User: A phenylalanine at the end of a helix, with a tryptophan one turn away, marks the site on my target, a bacterial four helix bundle protein. How does my 77-residue minibinder meet it?

Target: MIKDVTDLEIYNLALELLNPVYKLANLIPQDHRKLKYQLIDAAEKIAPIIAEGFGKKKAPREFCRFLSMALGSSDEIITHIRQVKIVSQNYQRIKAEDCDLLIEKYKILSKRINKLLSSWQRFS

Starting binder: MLTKAERKRQKMAAVLAATKELFDSGLDEAVGDEFFDVVLGFFDSDEDDDDFDEETDALIDELVEMYRDYRRRLKQQ

Predicted complex (target, then binder):
Amino acid sequence: MIKDVTDLEIYNLALELLNPVYKLANLIPQDHRKLKYQLIDAAEKIAPIIAEGFGKKKAPREFCRFLSMALGSSDEIITHIRQVKIVSQNYQRIKAEDCDLLIEKYKILSKRINKLLSSWQRFS
Amino acid sequence: MLTKAERKRQKMAAVLAATKELFDSGLDEAVGDEFFDVVLGFFDSDEDDDDFDEETDALIDELVEMYRDYRRRLKQQ
Repeated sequence: MIKDVTDLEIYNLALELLNPVYKLANLIPQDHRKLKYQLIDAAEKIAPIIAEGFGKKKAPREFCRFLSMALGSSDEIITHIRQVKIVSQNYQRIKAEDCDLLIEKYKILSKRINKLLSSWQRFS
Repeated sequence: MLTKAERKRQKMAAVLAATKELFDSGLDEAVGDEFFDVVLGFFDSDEDDDDFDEETDALIDELVEMYRDYRRRLKQQ
């Protein structure tokens, strides 16, 4: 039984991934500052979107709509990190393997959000 | 000794049984609220990203039909 959004695994995972994102983003050089802010912004939106959807879980279509938006943000982050990996080719402070590790963590998050979304759609 | 799939099936069967008791206990919106708290607990706890097997899917279909029947009865009040 889940009565509080802080018990929801996808919400907690989204928050736990913030520190790794901040650490990676801090290494992004100033001539790529737009990529840095896009990455941080996308990562920071996931948990609030899930929390808003959680408050609407009794309206299955609404919860699914917010889960779909959270999924979109998680998938967007994966692309932003792939762009950071390209930056790392000419900027040795950024390690490509750190990008790969974080991509894999967001792939896990995306898959879990999608599984909950597809399951909740059955009640729509 | 239960596999992961067998544990999921057993958990869903327990959710289905608890839901029958819940919907039989009353016909109001508070009962519906508790239903979603229970159901979310099942779907969120799944560490395994694999699709549900055929038997578990069938139990989920029963749960969905039970929910839809409950909603129809609630509207007719």

Advisor: That is target F123, and binder helices 2 and 3 surround it with hydrophobic side chains. Helix 2 also covers target W120 and reaches the target's N-terminus, the acidic loop after it faces target K115, and helix 3 holds target R122. Every structure and outcome here is computed, and none comes from measurement. The starting binder is our template until a candidate improves on it.

User: What does D46->P do?

Advisor: Predicted binding is essentially unchanged. This loop position trades a salt bridge with target K115 for packing against target E9, and the two may offset each other. The template keeps D46.

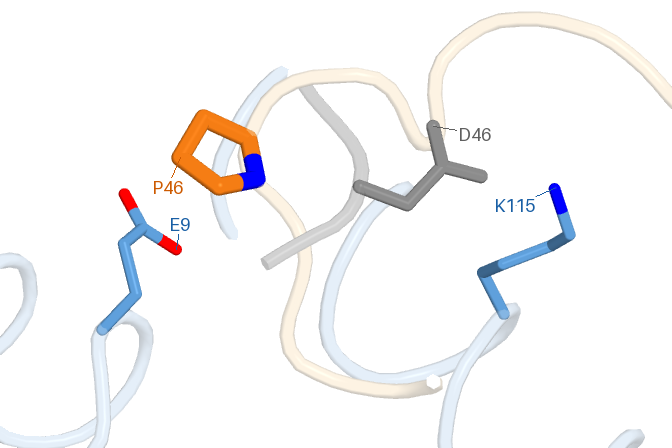
D46->P beside target E9 and K115, with the old side chain gray, the new one orange and target residues blue. Only one of the repeated predictions is pictured each time, with dashes for its possible hydrogen bonds; the discussion ignores those that don't recur across predictions.

User: And F43->S + D61->E?

Advisor: A large predicted loss. In helix 2, F43 lies against target S119, W120 and F123, whereas the small, polar serine only grazes that helix. E61 preserves helix 3's salt bridge to target R122, so the missing ring is the likelier cause, though neither mutation is tested alone.

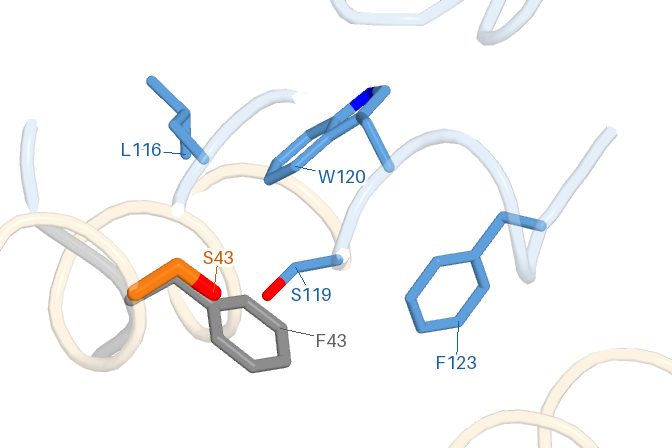
F43->S with target L116, S119, W120 and F123.

User: What about K75->A?

Advisor: It is predicted to bind about as tightly as the template, which stays. Neither side chain makes a lasting target contact from this end of helix 3.

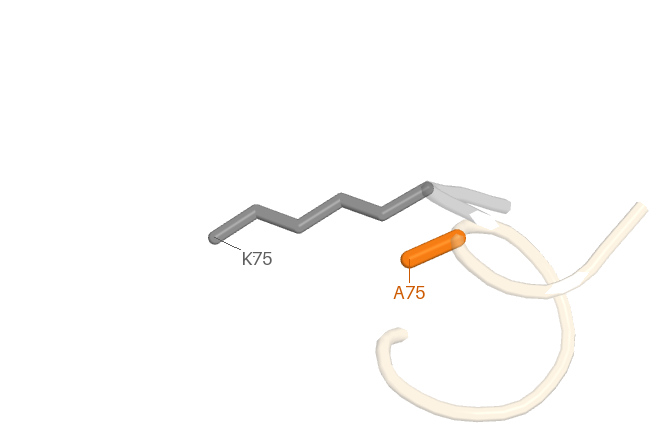
K75->A, with no target residue near enough to draw.

User: How does I60->L fare?

Advisor: It is predicted to weaken binding. Both isomers rest against target R122 from helix 3, so the contacts do not explain the difference. Isoleucine's shape may simply fit better.

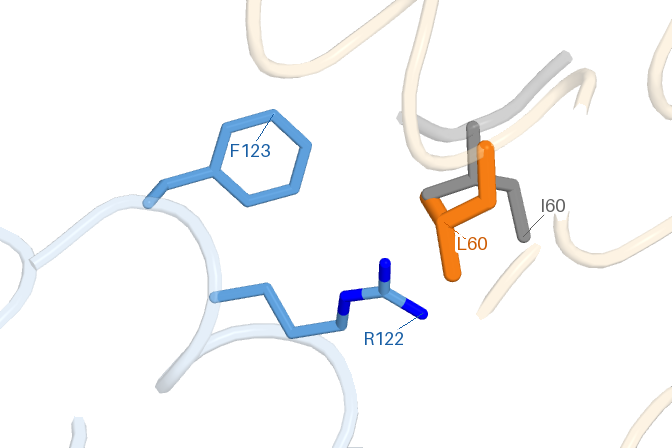
I60->L near target R122 and F123.

User: What happens with D57->Q + V64->W?

Advisor: This candidate is predicted to bind more weakly. In helix 3, neutral Q57 gives up the aspartate's salt bridge and backbone hydrogen bond to target R122. The bulky W64 keeps target F123 but exchanges R122 for target P60, which binder F36 no longer touches. Both mutations withdraw contact from the arginine, and either could be responsible.

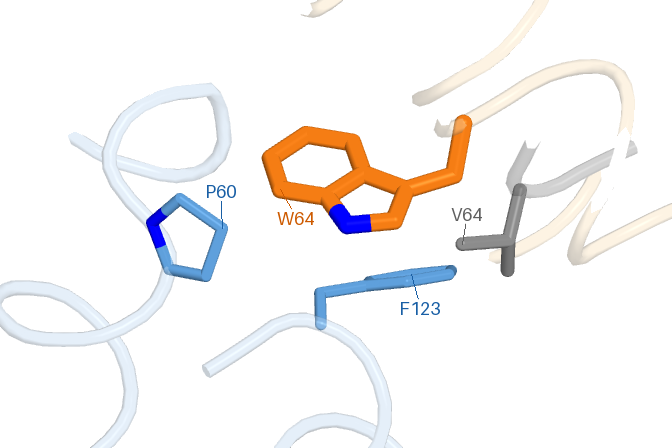
V64->W with target P60 and F123, the old binder superimposed on the new pose.

User: And F35->V + F43->Q?

Advisor: Predicted binding is far weaker, and the binder cannot be placed reliably. In the template, both helix 2 rings touch target F123. Removing them probably strips away much of the hydrophobic contact, but the new arrangement is uncertain.

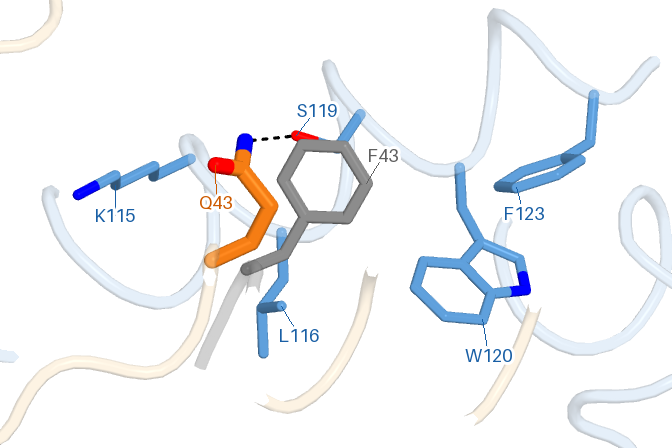
F43->Q with target K115, L116, S119, W120 and F123.

User: What does G32->L give?

Advisor: A predicted gain, making this the new template. Neither residue steadily touches the target, although binder F36, one turn along helix 2, now reaches target F123. Leucine favors a helix much more than glycine does, so it may act indirectly by steadying this segment.

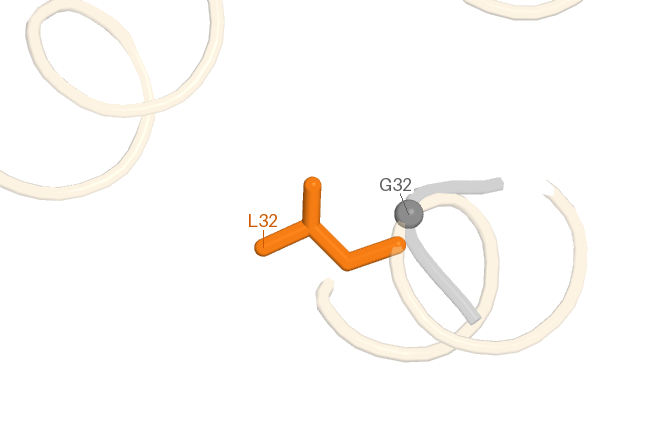
G32->L, with no target residue close enough to show.

User: With L32 in place, what about D37->N + Y70->F?

Advisor: There is no appreciable predicted change, so neither is kept. In helix 2, N37 retains the backbone hydrogen bond to target I2, loses contact with target M1 and K3, and replaces the salt bridge to target K57 with a hydrogen bond. Position 70 in helix 3 stays off the interface. New contacts elsewhere, including a salt bridge from binder E29 to target K58, may compensate.

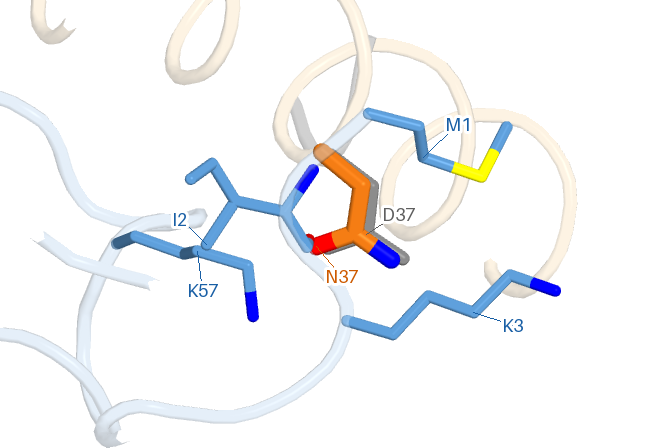
D37->N with target M1, I2, K3 and K57.

User: How about D50->L + R68->P?

Advisor: The pair is predicted to weaken binding greatly. Loop position 50 loses its backbone hydrogen bond to target K115, and position 68 its hydrogen bond to the backbone of target R122. Proline may also distort helix 3, which would fit binder L63 leaving target F123, but the two effects cannot be separated.

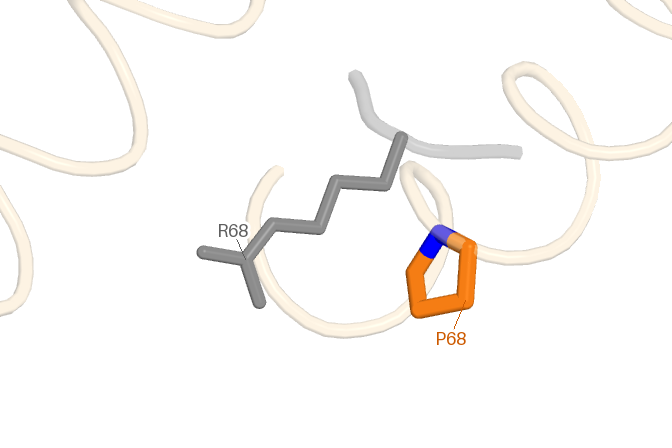
R68->P, with the old binder overlaid on the new pose and no target residue close enough to draw.

User: What comes of F36->Y + F43->M?

Advisor: A predicted loss. Binder F36 spans target K57, K58, P60, W120 and F123, while tyrosine keeps only K58 and W120. Methionine at 43 lets go of W120. The added hydroxyl and the lost ring could each spoil the fit of helix 2.

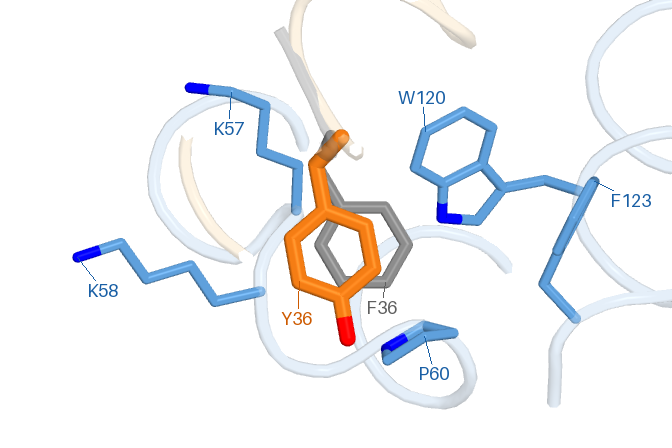
F36->Y among target K57, K58, P60, W120 and F123.

User: And F36->N alone?

Advisor: It is predicted to bind more weakly. Asparagine touches only target K57, and new polar contacts from the binder's loop do not make up the difference. A short amide seems a poor match for the target's proline and aromatic rings.

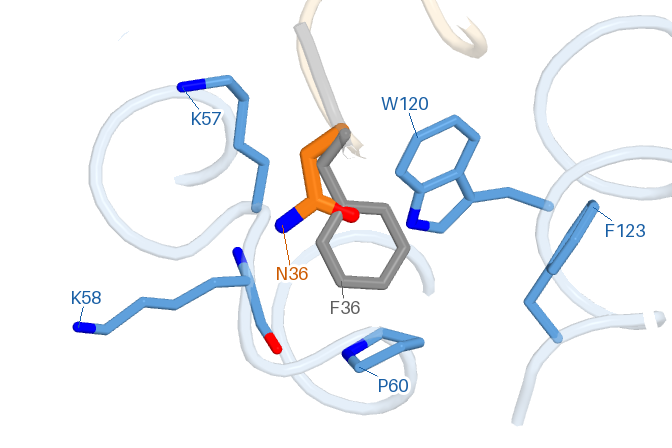
F36->N with target K57, K58, P60, W120 and F123.

User: What about F36->L + G41->V?

Advisor: Together they are predicted to weaken binding. Leucine is hydrophobic but reaches only target K58 and W120. Farther along helix 2, valine presses against target M1 and I2, which glycine merely skims, and binder D37 loses its backbone hydrogen bond to I2. Reduced coverage at 36 and crowding at 41 are both plausible causes.

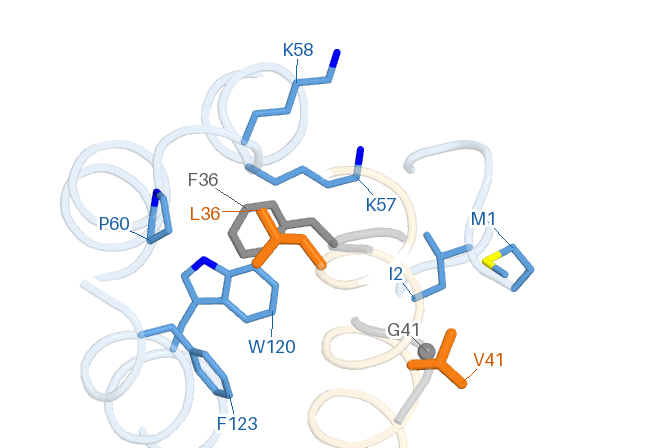
F36->L + G41->V with target M1, I2, K57, K58, P60, W120 and F123.

User: How does F52->I + L63->E turn out?

Advisor: As a large predicted loss, with no dependable bound arrangement. In the template, loop residue F52 leans on target K115, and L63 in helix 3 on target F123. Burying a carboxylate beside that ring would be costly, though losing the loop's aromatic side chain may also matter.

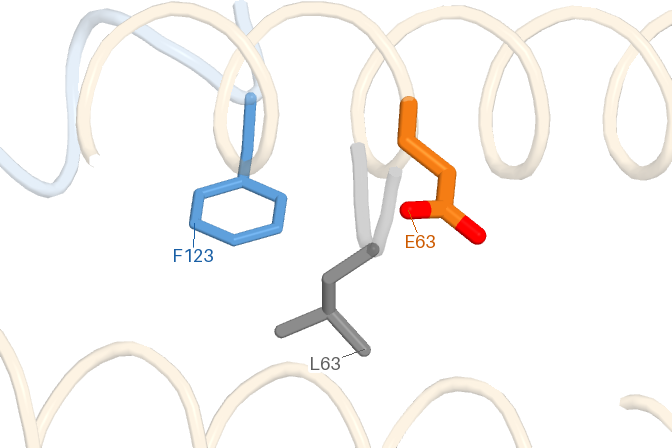
L63->E beside target F123, with the candidate placed on the template's pose.

User: What does D33->E + L40->A do?

Advisor: This candidate is predicted to bind more tightly and becomes the template. Both mutations lie in helix 2. E33 keeps the salt bridge to target K58, while A40 retains target W120 but gives up target I2, L8, F54 and L116. Binder F43 also loses W120. Meanwhile, binder E29 gains a salt bridge to K58, and binder D46 a backbone hydrogen bond to target R112. A smaller side chain might let the binder settle into these polar contacts, but neither mutation can take the credit alone.

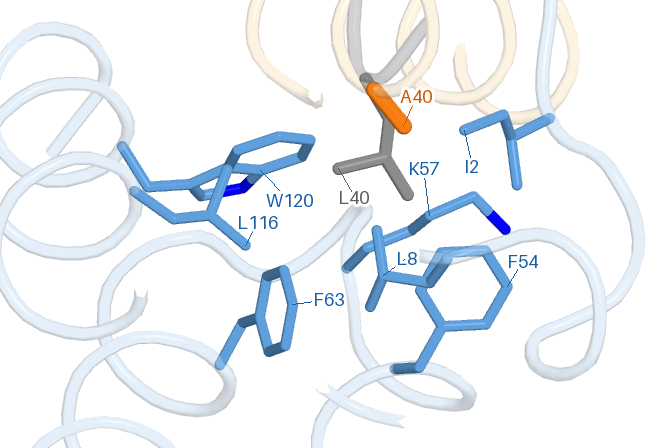
L40->A with target I2, L8, F54, K57, F63, L116 and W120.

User: On that template, what about I60->F?

Advisor: It is predicted to weaken binding. The ring adds target S119 and F123 to the existing R122 contact, but binder F43 loses F123, and the newly gained E29 and D46 interactions disappear. The larger residue may compete with F43 for the same surface.

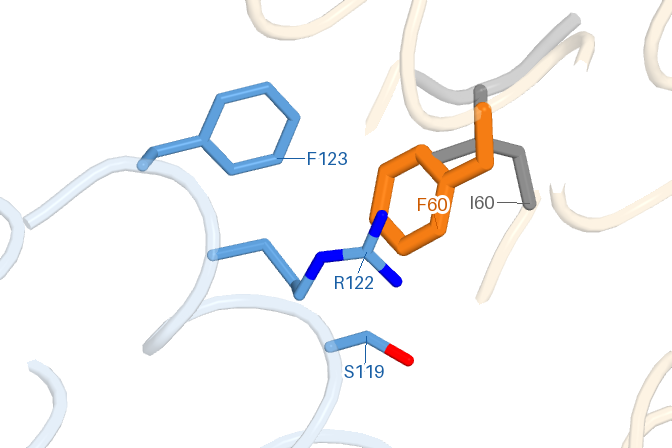
I60->F with target S119, R122 and F123.

User: And R68->K?

Advisor: Predicted binding holds level, and R68 stays. Lysine only brushes target R122 and S124, so the arginine's hydrogen bond to the R122 backbone appears dispensable. That suggests the loss with D50->L + R68->P has another source.

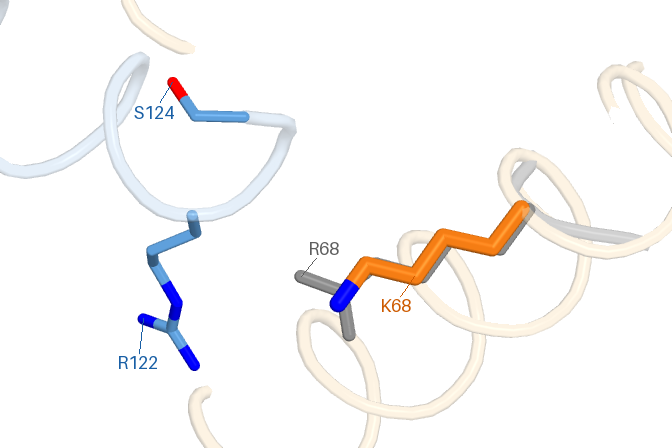
R68->K near target R122 and S124.

User: What is the effect of D48->N?

Advisor: Little or none is predicted, so the template stands. The loop's salt bridge to target K115 fades to a glancing contact, and binder E29 and D46 lose their links to target K58 and R112. These polar contacts may be worth little, which makes them a doubtful explanation for the gain with D33->E + L40->A.

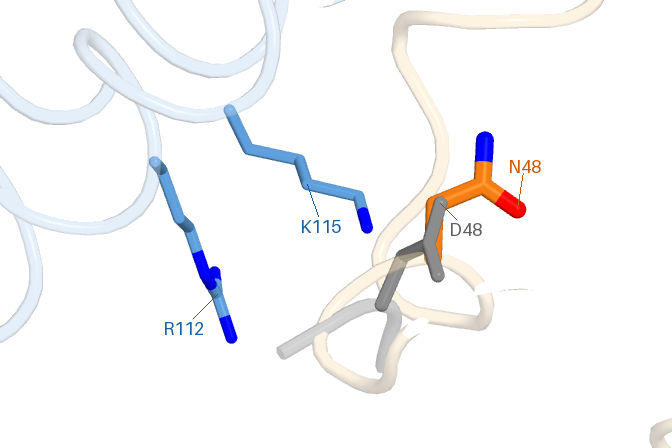
D48->N with target R112 and K115.

User: How about F36->W + D37->A?

Advisor: The result is a predicted loss. Tryptophan touches the same target residues as phenylalanine. Alanine keeps the backbone hydrogen bond to target I2 but loses the packing there and the salt bridge to target K57. Since asparagine, which still bonds to K57, is tolerated, a polar group at 37 may matter, although tryptophan's bulk cannot be ruled out.

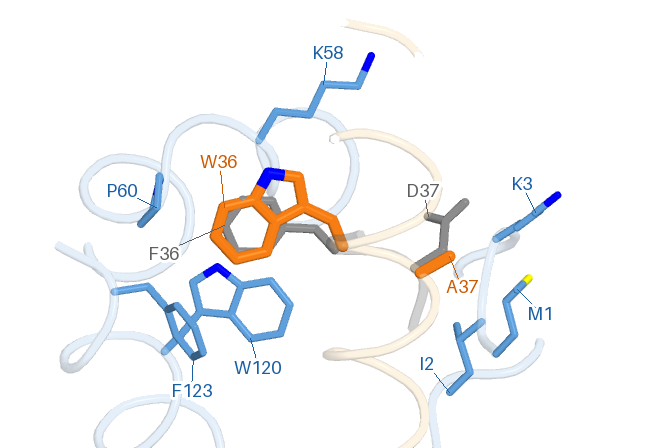
F36->W + D37->A with target M1, I2, K3, K58, P60, W120 and F123.

User: And G41->D?

Advisor: It is predicted to bind more weakly. Like glycine, aspartate hardly meets target M1 and I2, but binder D37 loses its contact with target K3 and its backbone hydrogen bond to I2. That bond also disappears in the candidate carrying V41, suggesting that a side chain here disturbs the approach of the target's N-terminus.

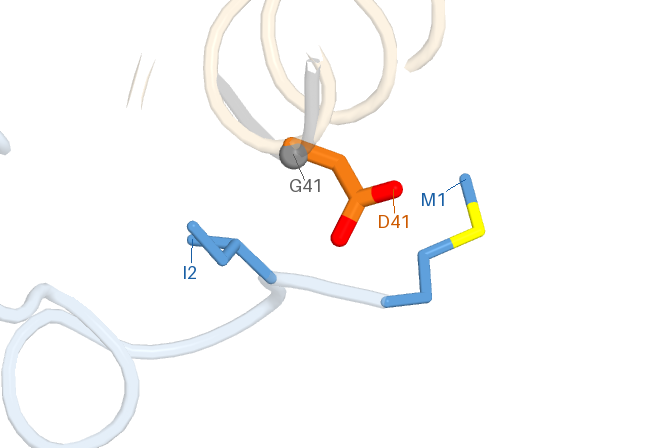
G41->D beside target M1 and I2.

User: Which design comes out best overall?

Advisor: The one carrying G32->L + D33->E + L40->A. It is predicted to bind far more tightly than the starting binder, with a confidently modelled interface.

Its sequence: MLTKAERKRQKMAAVLAATKELFDSGLDEAVLEEFFDVVAGFFDSDEDDDDFDEETDALIDELVEMYRDYRRRLKQQ

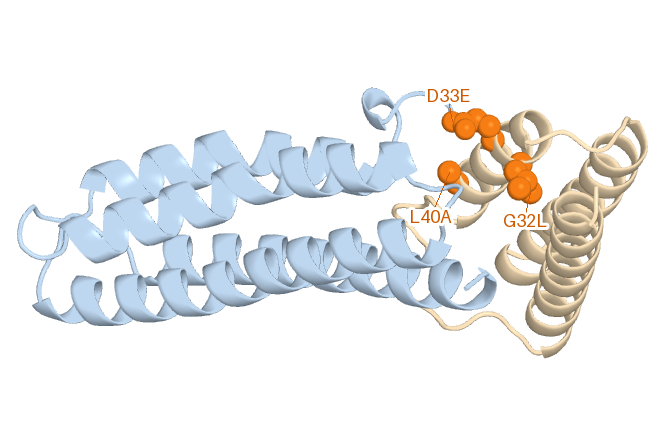
The whole final complex, with the target pale blue, the binder pale orange and side chains that differ from the start as orange spheres.

User: What does this target want from a binder?

Advisor: The predictions favor a hydrophobic cradle around target W120 and F123, built from binder F35, F36, V39, F43, L63, V64 and Y67. The case for phenylalanine is most direct at 36, while at 43 it rests on paired mutations. At binder position 60, against target R122, isoleucine is preferred to leucine or phenylalanine. More contact is not always better. Helix 2 does best with leucine at 32, glycine at 41, and a small alanine at 40 together with glutamate at 33.

Around that core, the favored design sets acidic residues against the target's basic ones: binder E33 at target K58, D37 at target K57, and D57 and D61 at target R122. It also preserves the backbone bond from D37 to target I2. Binder positions 46, 48 and 75 can each give up their charge, and 68 accepts lysine. The predictions argue against polar replacements in the cradle, added bulk at 41 or 60 and, less certainly, proline within helix 3.